# Tuning a nanobody against a T9SS sorting domain

A protein surface that mixes greasy side chains, polar groups and exposed backbone poses a double problem: a binder must cover the nonpolar patches without burying polar atoms unpaired. The target here was such a surface, on a T9SS type A sorting domain-containing protein from *Aquiflexum lacus*. All structures and outcomes below were computed from a model and remain untested by experiment.

Target sequence: REITMYRELPPGEILIYPNPGREESNILVQLSGPGKVEIRIFDATGRLVYEEKEKQEGSFVRNLDLRGLSAGMYQVIVNSGNEVMTGRLVKEE

Starting nanobody: QVQLVESGGGLVRTGGSLRLSCAASGSGSDILLAKWYRQAPGLQREWIATITIFGLISYASSVEGRFTGSRENEETVYLYLNNLEPEDTAVYYCEVAILETFKKYWGQGTQVTVSS

Structure prediction before any mutation:
Amino acid sequence: REITMYRELPPGEILIYPNPGREESNILVQLSGPGKVEIRIFDATGRLVYEEKEKQEGSFVRNLDLRGLSAGMYQVIVNSGNEVMTGRLVKEE
Amino acid sequence: QVQLVESGGGLVRTGGSLRLSCAASGSGSDILLAKWYRQAPGLQREWIATITIFGLISYASSVEGRFTGSRENEETVYLYLNNLEPEDTAVYYCEVAILETFKKYWGQGTQVTVSS
Repeated sequence: REITMYRELPPGEILIYPNPGREESNILVQLSGPGKVEIRIFDATGRLVYEEKEKQEGSFVRNLDLRGLSAGMYQVIVNSGNEVMTGRLVKEE
Repeated sequence: QVQLVESGGGLVRTGGSLRLSCAASGSGSDILLAKWYRQAPGLQREWIATITIFGLISYASSVEGRFTGSRENEETVYLYLNNLEPEDTAVYYCEVAILETFKKYWGQGTQVTVSS
């Protein structure tokens, strides 16, 4: 499994699975505590294609629906005020 | 199919301690993220702690310093309840997201009763 190969997640990174994704993918975001969280996803040209703001009870998982997205690379950025986490998502056809 | 079982509840005096366990079983049952909640009769469910597969743990302010989470292995997490007070009386639940699927499961709960 790809996740098993990453025994520890480097600081500032999010776990994205499956990656590459087809119709959907999921993220695990590690947070040190509860708070407001902003999730943004940008395509390869830097255009914002997804944005969500909500309160989270510490670390969380989030399902992403990719069916409306073109195949390619995306940058996922999660900001919790004190912490900024990022990850690269690859969407397959 | 994944099954989730909480255990370790019981009756304890004020100031006492318990260890709650949340165990997943079934094929593909590695825990990616576990959240502990509790619910007292007539009250809303309260989040108390979150533990990830990587060992990061966060707590609600109401229990920080008294409760400690830990991860035993890929299929089991613990919540240590220390310095218990009557207000901690509740059914304690865990919700887990499974690593291979990111699907979420709830257990049936384990009763904690704290007497004065």

Numbering is sequential along each chain and follows no antibody convention. Each candidate was made from, and compared with, the best design so far.

## Candidate 1: K35T

In this binder, K35T was predicted to reduce binding sharply. K35, in CDR1, had hydrogen-bonded to the backbone of target E57 and S59. Threonine probably could not span that distance, and the model found no reliable placement for the variant.

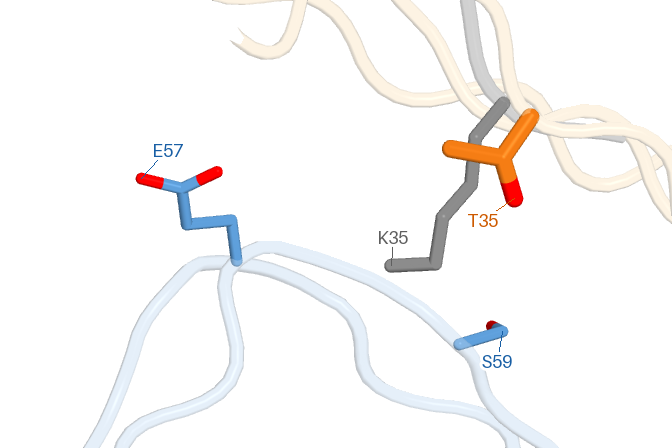
K35T near target E57 and S59, with the old side chain gray, the new one orange and target residues blue. Dashes in these pictures mark polar contacts in a single prediction; only those that persist from model to model count as bonds in the text.

## Candidate 2: L32F and T101S

According to the prediction, the L32F/T101S variant bound far worse. L32 in CDR1 had rested against target L28, while T101 in CDR3 only grazed target N26. No dependable complex emerged. Crowding by the phenyl ring was plausible, though neither substitution was tested alone.

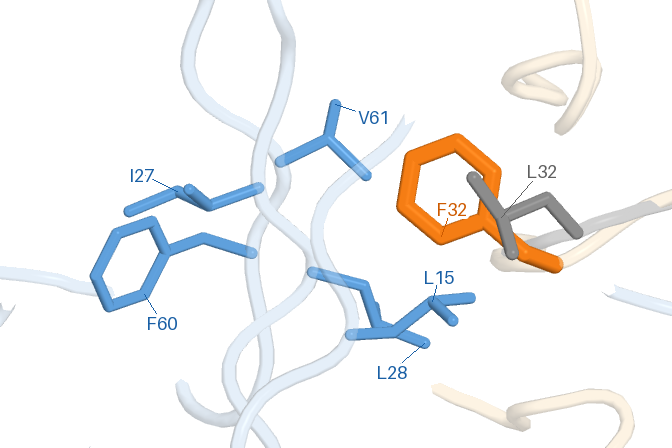
L32F overlaid on the earlier pose, near target L15, L28 and V61.

## Candidate 3: T50N and S58T

The T50N/S58T variant was expected to show stronger binding. In CDR2, T50 had hydrogen-bonded to the backbone of target E57 and touched target S59; the amide of N50 bonded to the backbone of both. S58 had merely brushed the neighboring loops, whereas T58, with an extra methyl group, settled against target S32. Either could have helped, and both were carried forward.

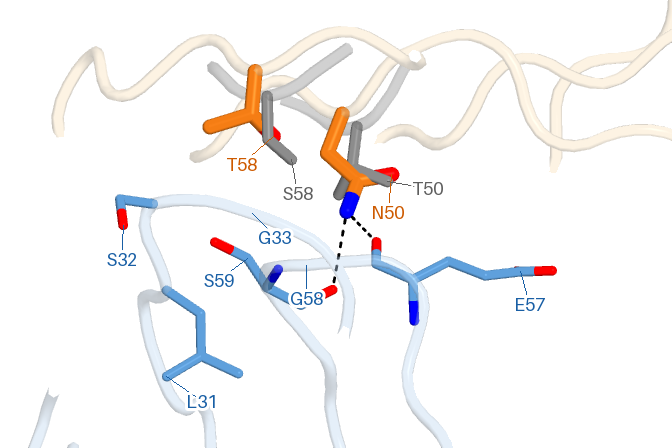
T50N and S58T beside target S32, E57 and S59.

## Candidate 4: L56Y and F102Q

The L56Y/F102Q variant was likely to bind much less avidly. L56 in CDR2 had touched target Q30, and F102 in CDR3 had covered target Y17, N26, I27, L28 and V61. The variant could not be placed with confidence. A polar amide may have suited that largely nonpolar patch poorly, but the pair left the cause open.

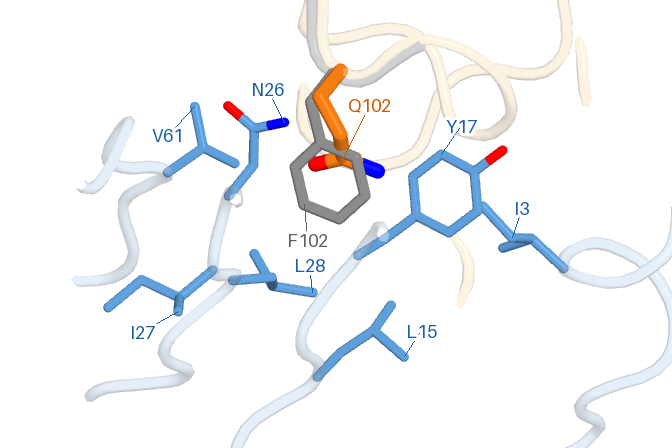
F102Q overlaid on the earlier pose, near target Y17, N26, L28 and V61.

## Candidate 5: F102A

In the F102A variant, the modelled interaction was strengthened. Alanine kept only the contact with target N26, but binder L32 and L99 now reached target Y17, and L99 also hydrogen-bonded to it through the backbone. Removing the ring apparently made room for these neighbors. F102A was kept.

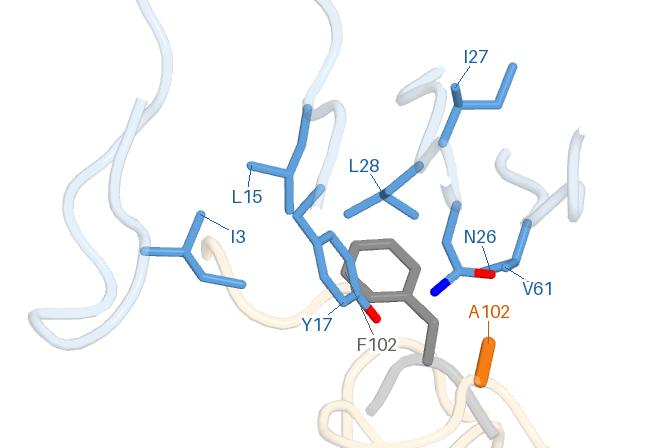
F102A beside target Y17, N26, L28 and V61.

## Candidate 6: I53R and F54Y

For I53R with F54Y, the predicted verdict was neutral. In CDR2, arginine lost the contact I53 had made with target Y6. Tyrosine retained the hold of F54 on target L9, L15, L28 and Q30, exchanging target Y6 and R7 for E8. Elsewhere, binder K35 bonded to the backbone of target S59, while binder L99 traded packing against target I3 and Y17 for M5. Gains and losses may have cancelled, and neither substitution was adopted.

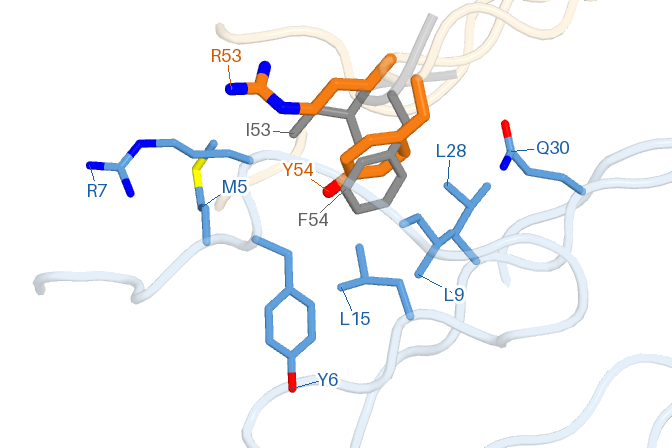
I53R and F54Y among target Y6, L9, L15, L28 and Q30.

## Candidate 7: L32Y

L32Y was predicted to reduce binding greatly. L32 had nestled among target Y17, L28 and V61, and with tyrosine no convincing complex formed. Together with the L32F candidate, this suggested a space too tight for an aromatic ring.

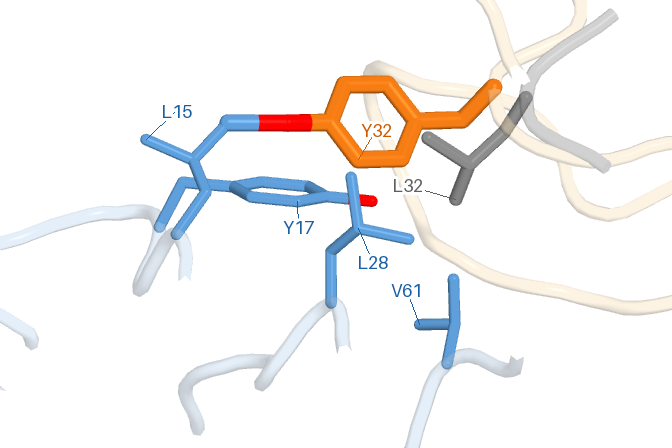
L32Y near target L15, Y17, L28 and V61.

## Candidate 8: T52S and I53T

According to the prediction, the T52S/I53T variant bound far worse. In CDR2, serine preserved the hydrogen bond from T52 to target Q30 but lost the accompanying packing. T53 fell away from target Y6, and framework residue Y37 of the binder no longer lay against target E57. Lost nonpolar contact was a likely cause, though it could not be assigned to one position.

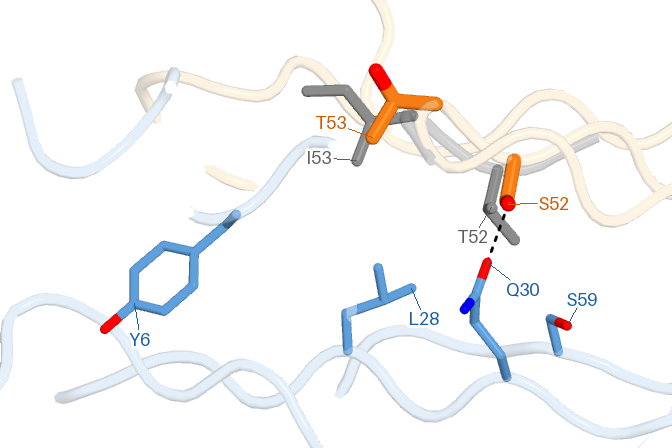
T52S and I53T beside target Y6, L28 and Q30.

## Candidate 9: N50T and L56R

The N50T/L56R variant was expected to bind on par with the best design so far. Returning to threonine gave up the backbone hydrogen bond to target S59. R56 still touched target Q30 and added a salt bridge to target E8, while binder K35 formed another with target E57. Exposed ion pairs often gain little over hydration, so these may only have offset the loss. The pair was set aside.

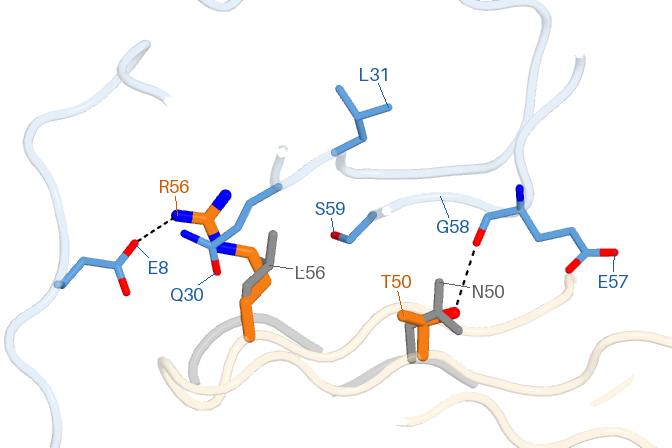
N50T and L56R near target E8, Q30, E57 and S59.

## Candidate 10: T52L

The T52L variant was likely to bind much less avidly. Leucine touched target L28 and Q30 but could not hydrogen-bond to Q30 as threonine had. Binder L32, L33 and Y37 lost packing against target Y17, V61 and E57, respectively, although binder E74 gained a salt bridge to target R1. Position 52 seemed to need both a hydroxyl and a compact shape.

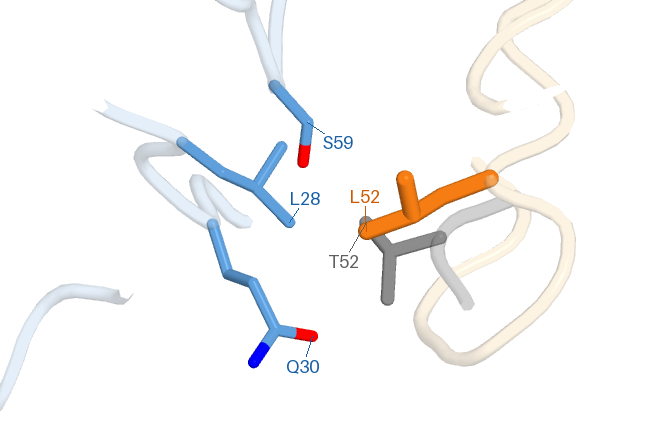
T52L beside target L28, Q30 and S59.

## Candidate 11: I53L and T58F

In the I53L/T58F variant, the modelled interaction was severely weakened. I53 had touched target Y6, and T58 target S32; the variant had no trustworthy pose. A phenyl ring against the target's S32 loop was the more drastic change, but the altered branching at position 53 could also have mattered.

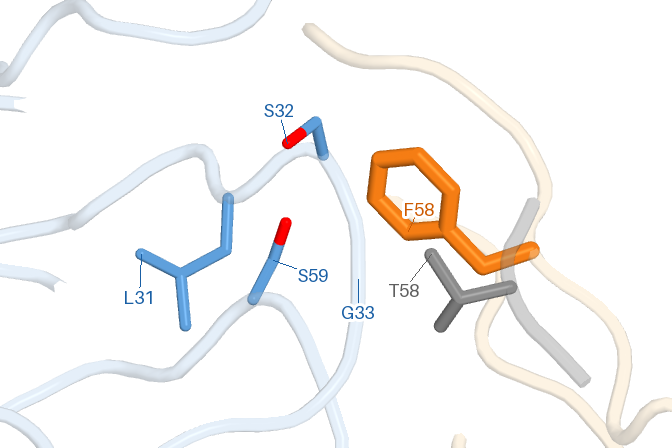
T58F near target L31, S32, G33 and S59.

## Candidate 12: F54L

For F54L, the predicted verdict was unfavorable. Phenylalanine had spread across target Y6, R7, L9, L15, L28 and Q30, whereas leucine reached only Q30. Hydrophobicity alone was evidently insufficient, and the patch appeared to require the reach of a ring.

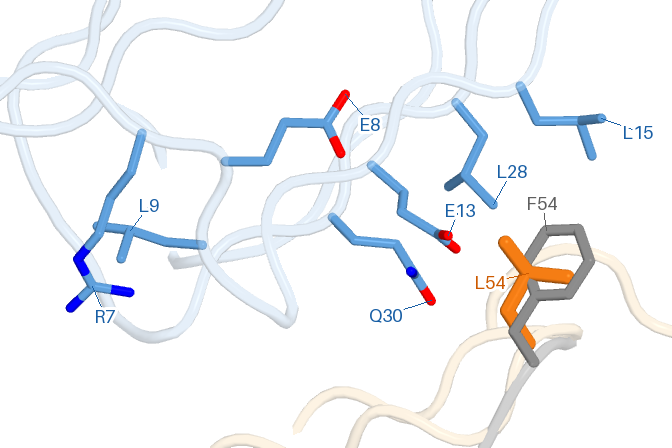
F54L among target R7, L9, L15, L28 and Q30.

## Candidate 13: T58K and L99M

T58K with L99M was predicted to reduce binding sharply. K58 still touched target S32. In CDR3, M99 retained the contacts of L99 with target Y6 and Y17, including the backbone hydrogen bond, and lost only target I3. These modest differences did not explain so large a decline.

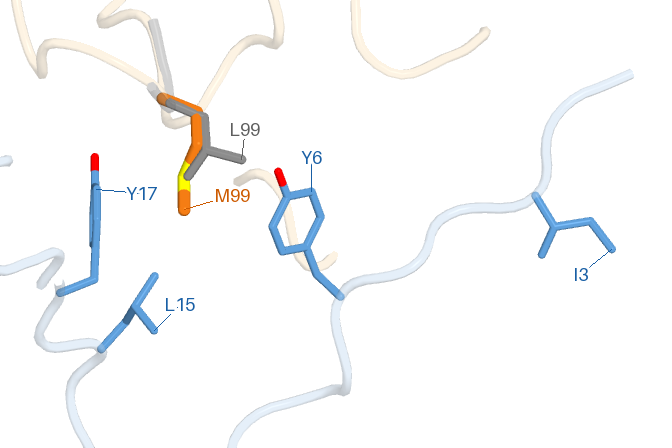
L99M beside target I3, Y6 and Y17.

## Candidate 14: L33V and A102T

According to the prediction, the L33V/A102T variant bound far worse. L33 in CDR1 had lain along target S59, F60 and V61, and A102 against target N26. The model could not position this variant reliably. Valine may have fallen short of the target strand, or threonine may have crowded the space that alanine had opened.

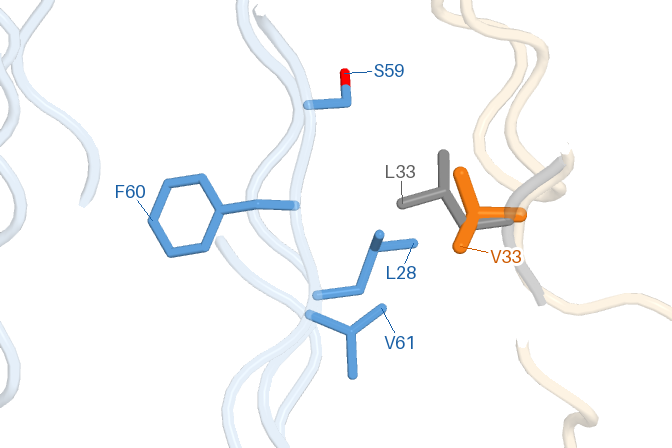
L33V overlaid on the earlier pose, near target S59, F60 and V61.

## Candidate 15: L56Y and I57T

The L56Y/I57T variant was expected to show stronger binding. Tyrosine extended the contact at position 56 from target Q30 to L31, and binder N50 now also leaned against target S59, though binder L99 lost target I3. Position 57, also in CDR2, made no lasting contact before or after, so any contribution was probably indirect. Both substitutions were kept. In hindsight, F102Q became the likelier liability in candidate 4, although the backgrounds differed.

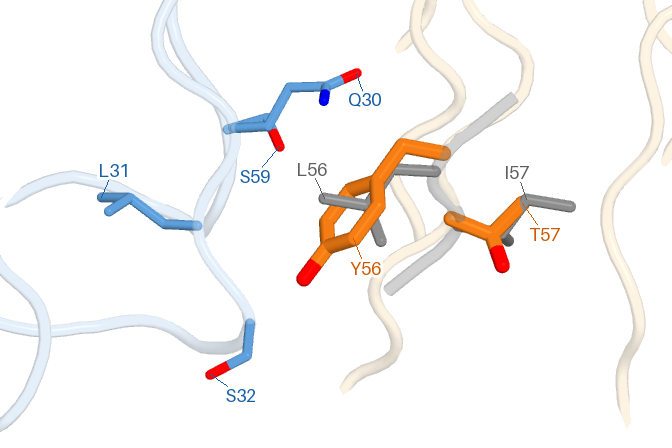
L56Y and I57T near target Q30, L31 and S32.

## Candidate 16: L33E and L99A

The L33E/L99A variant was likely to bind much less avidly, and no credible complex was found. Glutamate put a charge where leucine had met target S59, F60 and V61, while alanine removed most of the side chain lying against target Y17. Either could have undermined the interface.

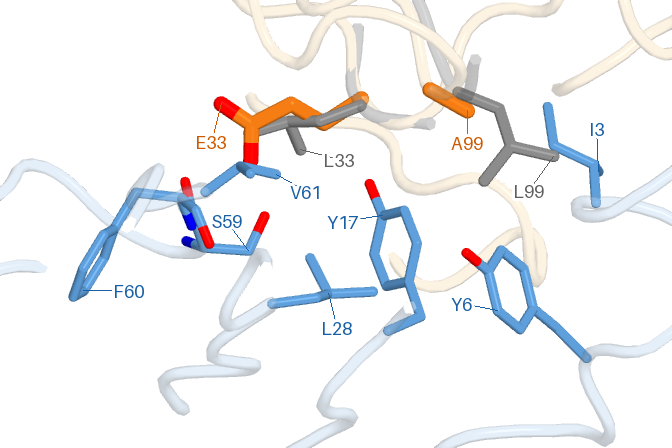
L33E and L99A near target Y17, S59, F60 and V61.

## Candidate 17: L33H and F54W

In the L33H/F54W variant, the modelled interaction was greatly weakened, leaving the binder's placement uncertain. Histidine brought a polar ring to the target strand at F60. Tryptophan may have overfilled the site between target L9, L15 and L28 that F54 had occupied. Their effects could not be separated.

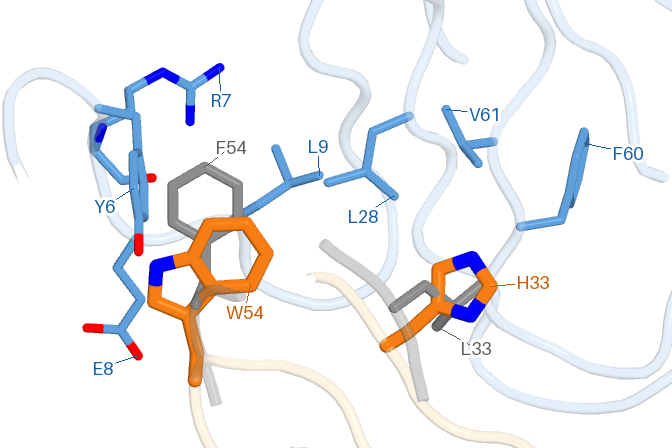
L33H and F54W among target L9, L28, F60 and V61.

## Candidate 18: L33Y and T58W

For L33Y with T58W, the predicted verdict was strongly unfavorable, with no dependable pose. Tyrosine replaced the leucine along target S59 to V61. Tryptophan removed the hydroxyl of T58, which by now hydrogen-bonded to the backbone of target L31 while touching target S32. Both rings plausibly demanded more room than was available.

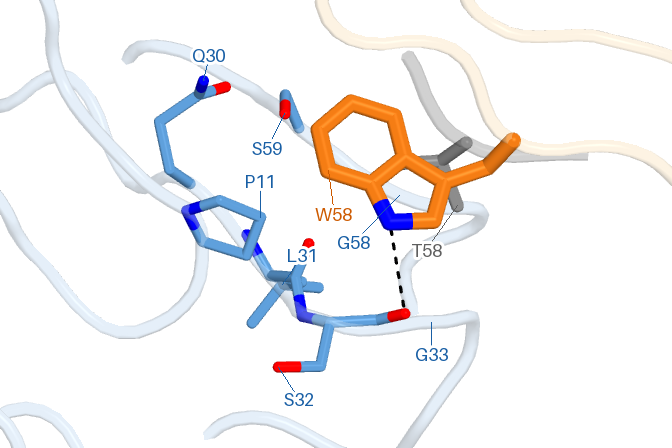
T58W near target L31, S32, G33 and S59.

## The resulting design

The best design overall was candidate 15, carrying T50N, L56Y, I57T, S58T and F102A. Its interface was modelled with confidence, and it was predicted to bind far better than the starting nanobody.

Final sequence: QVQLVESGGGLVRTGGSLRLSCAASGSGSDILLAKWYRQAPGLQREWIANITIFGYTTYASSVEGRFTGSRENEETVYLYLNNLEPEDTAVYYCEVAILETAKKYWGQGTQVTVSS

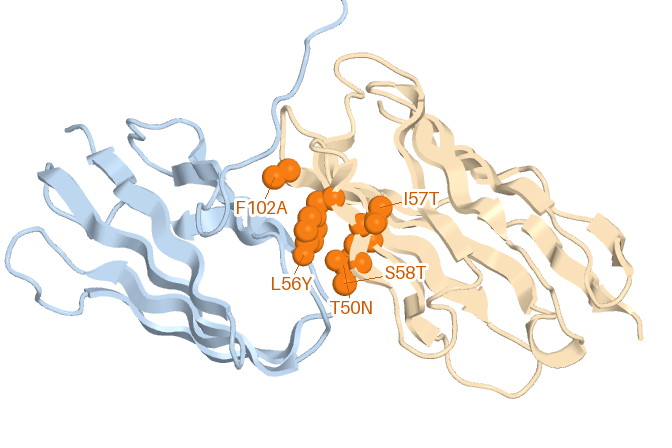
The whole final complex, with the target pale blue, the binder pale orange and the side chains that differ from the start as orange spheres.

## What this target wants from a binder

The predictions favored closely fitted nonpolar side chains over the target's strands: binder L32 against target Y17, L28 and V61, binder L33 along target S59 to V61, and binder L99 on target Y17, with a small A102 leaving them room. Position 54 suited a six-membered aromatic ring over target L9, L15 and L28. The evidence for L33 and L99 came only from paired substitutions.

Around this core, the predictions favored compact polar groups: binder N50 for the backbone of target E57 and S59, binder T52 for target Q30, and binder T58 for the target's L31 and S32. Binder Y56 covered target Q30 and L31, and framework residues Y37 and W47 held target E57. Binder K35 appeared worth keeping, although its contacts did not persist in the final model.

The predictions argued against aromatic rings at binder position 32, leucine at 52 or 54, threonine at 35 and, less certainly, bulky side chains at 58. Added salt bridges did not by themselves signal better predicted binding.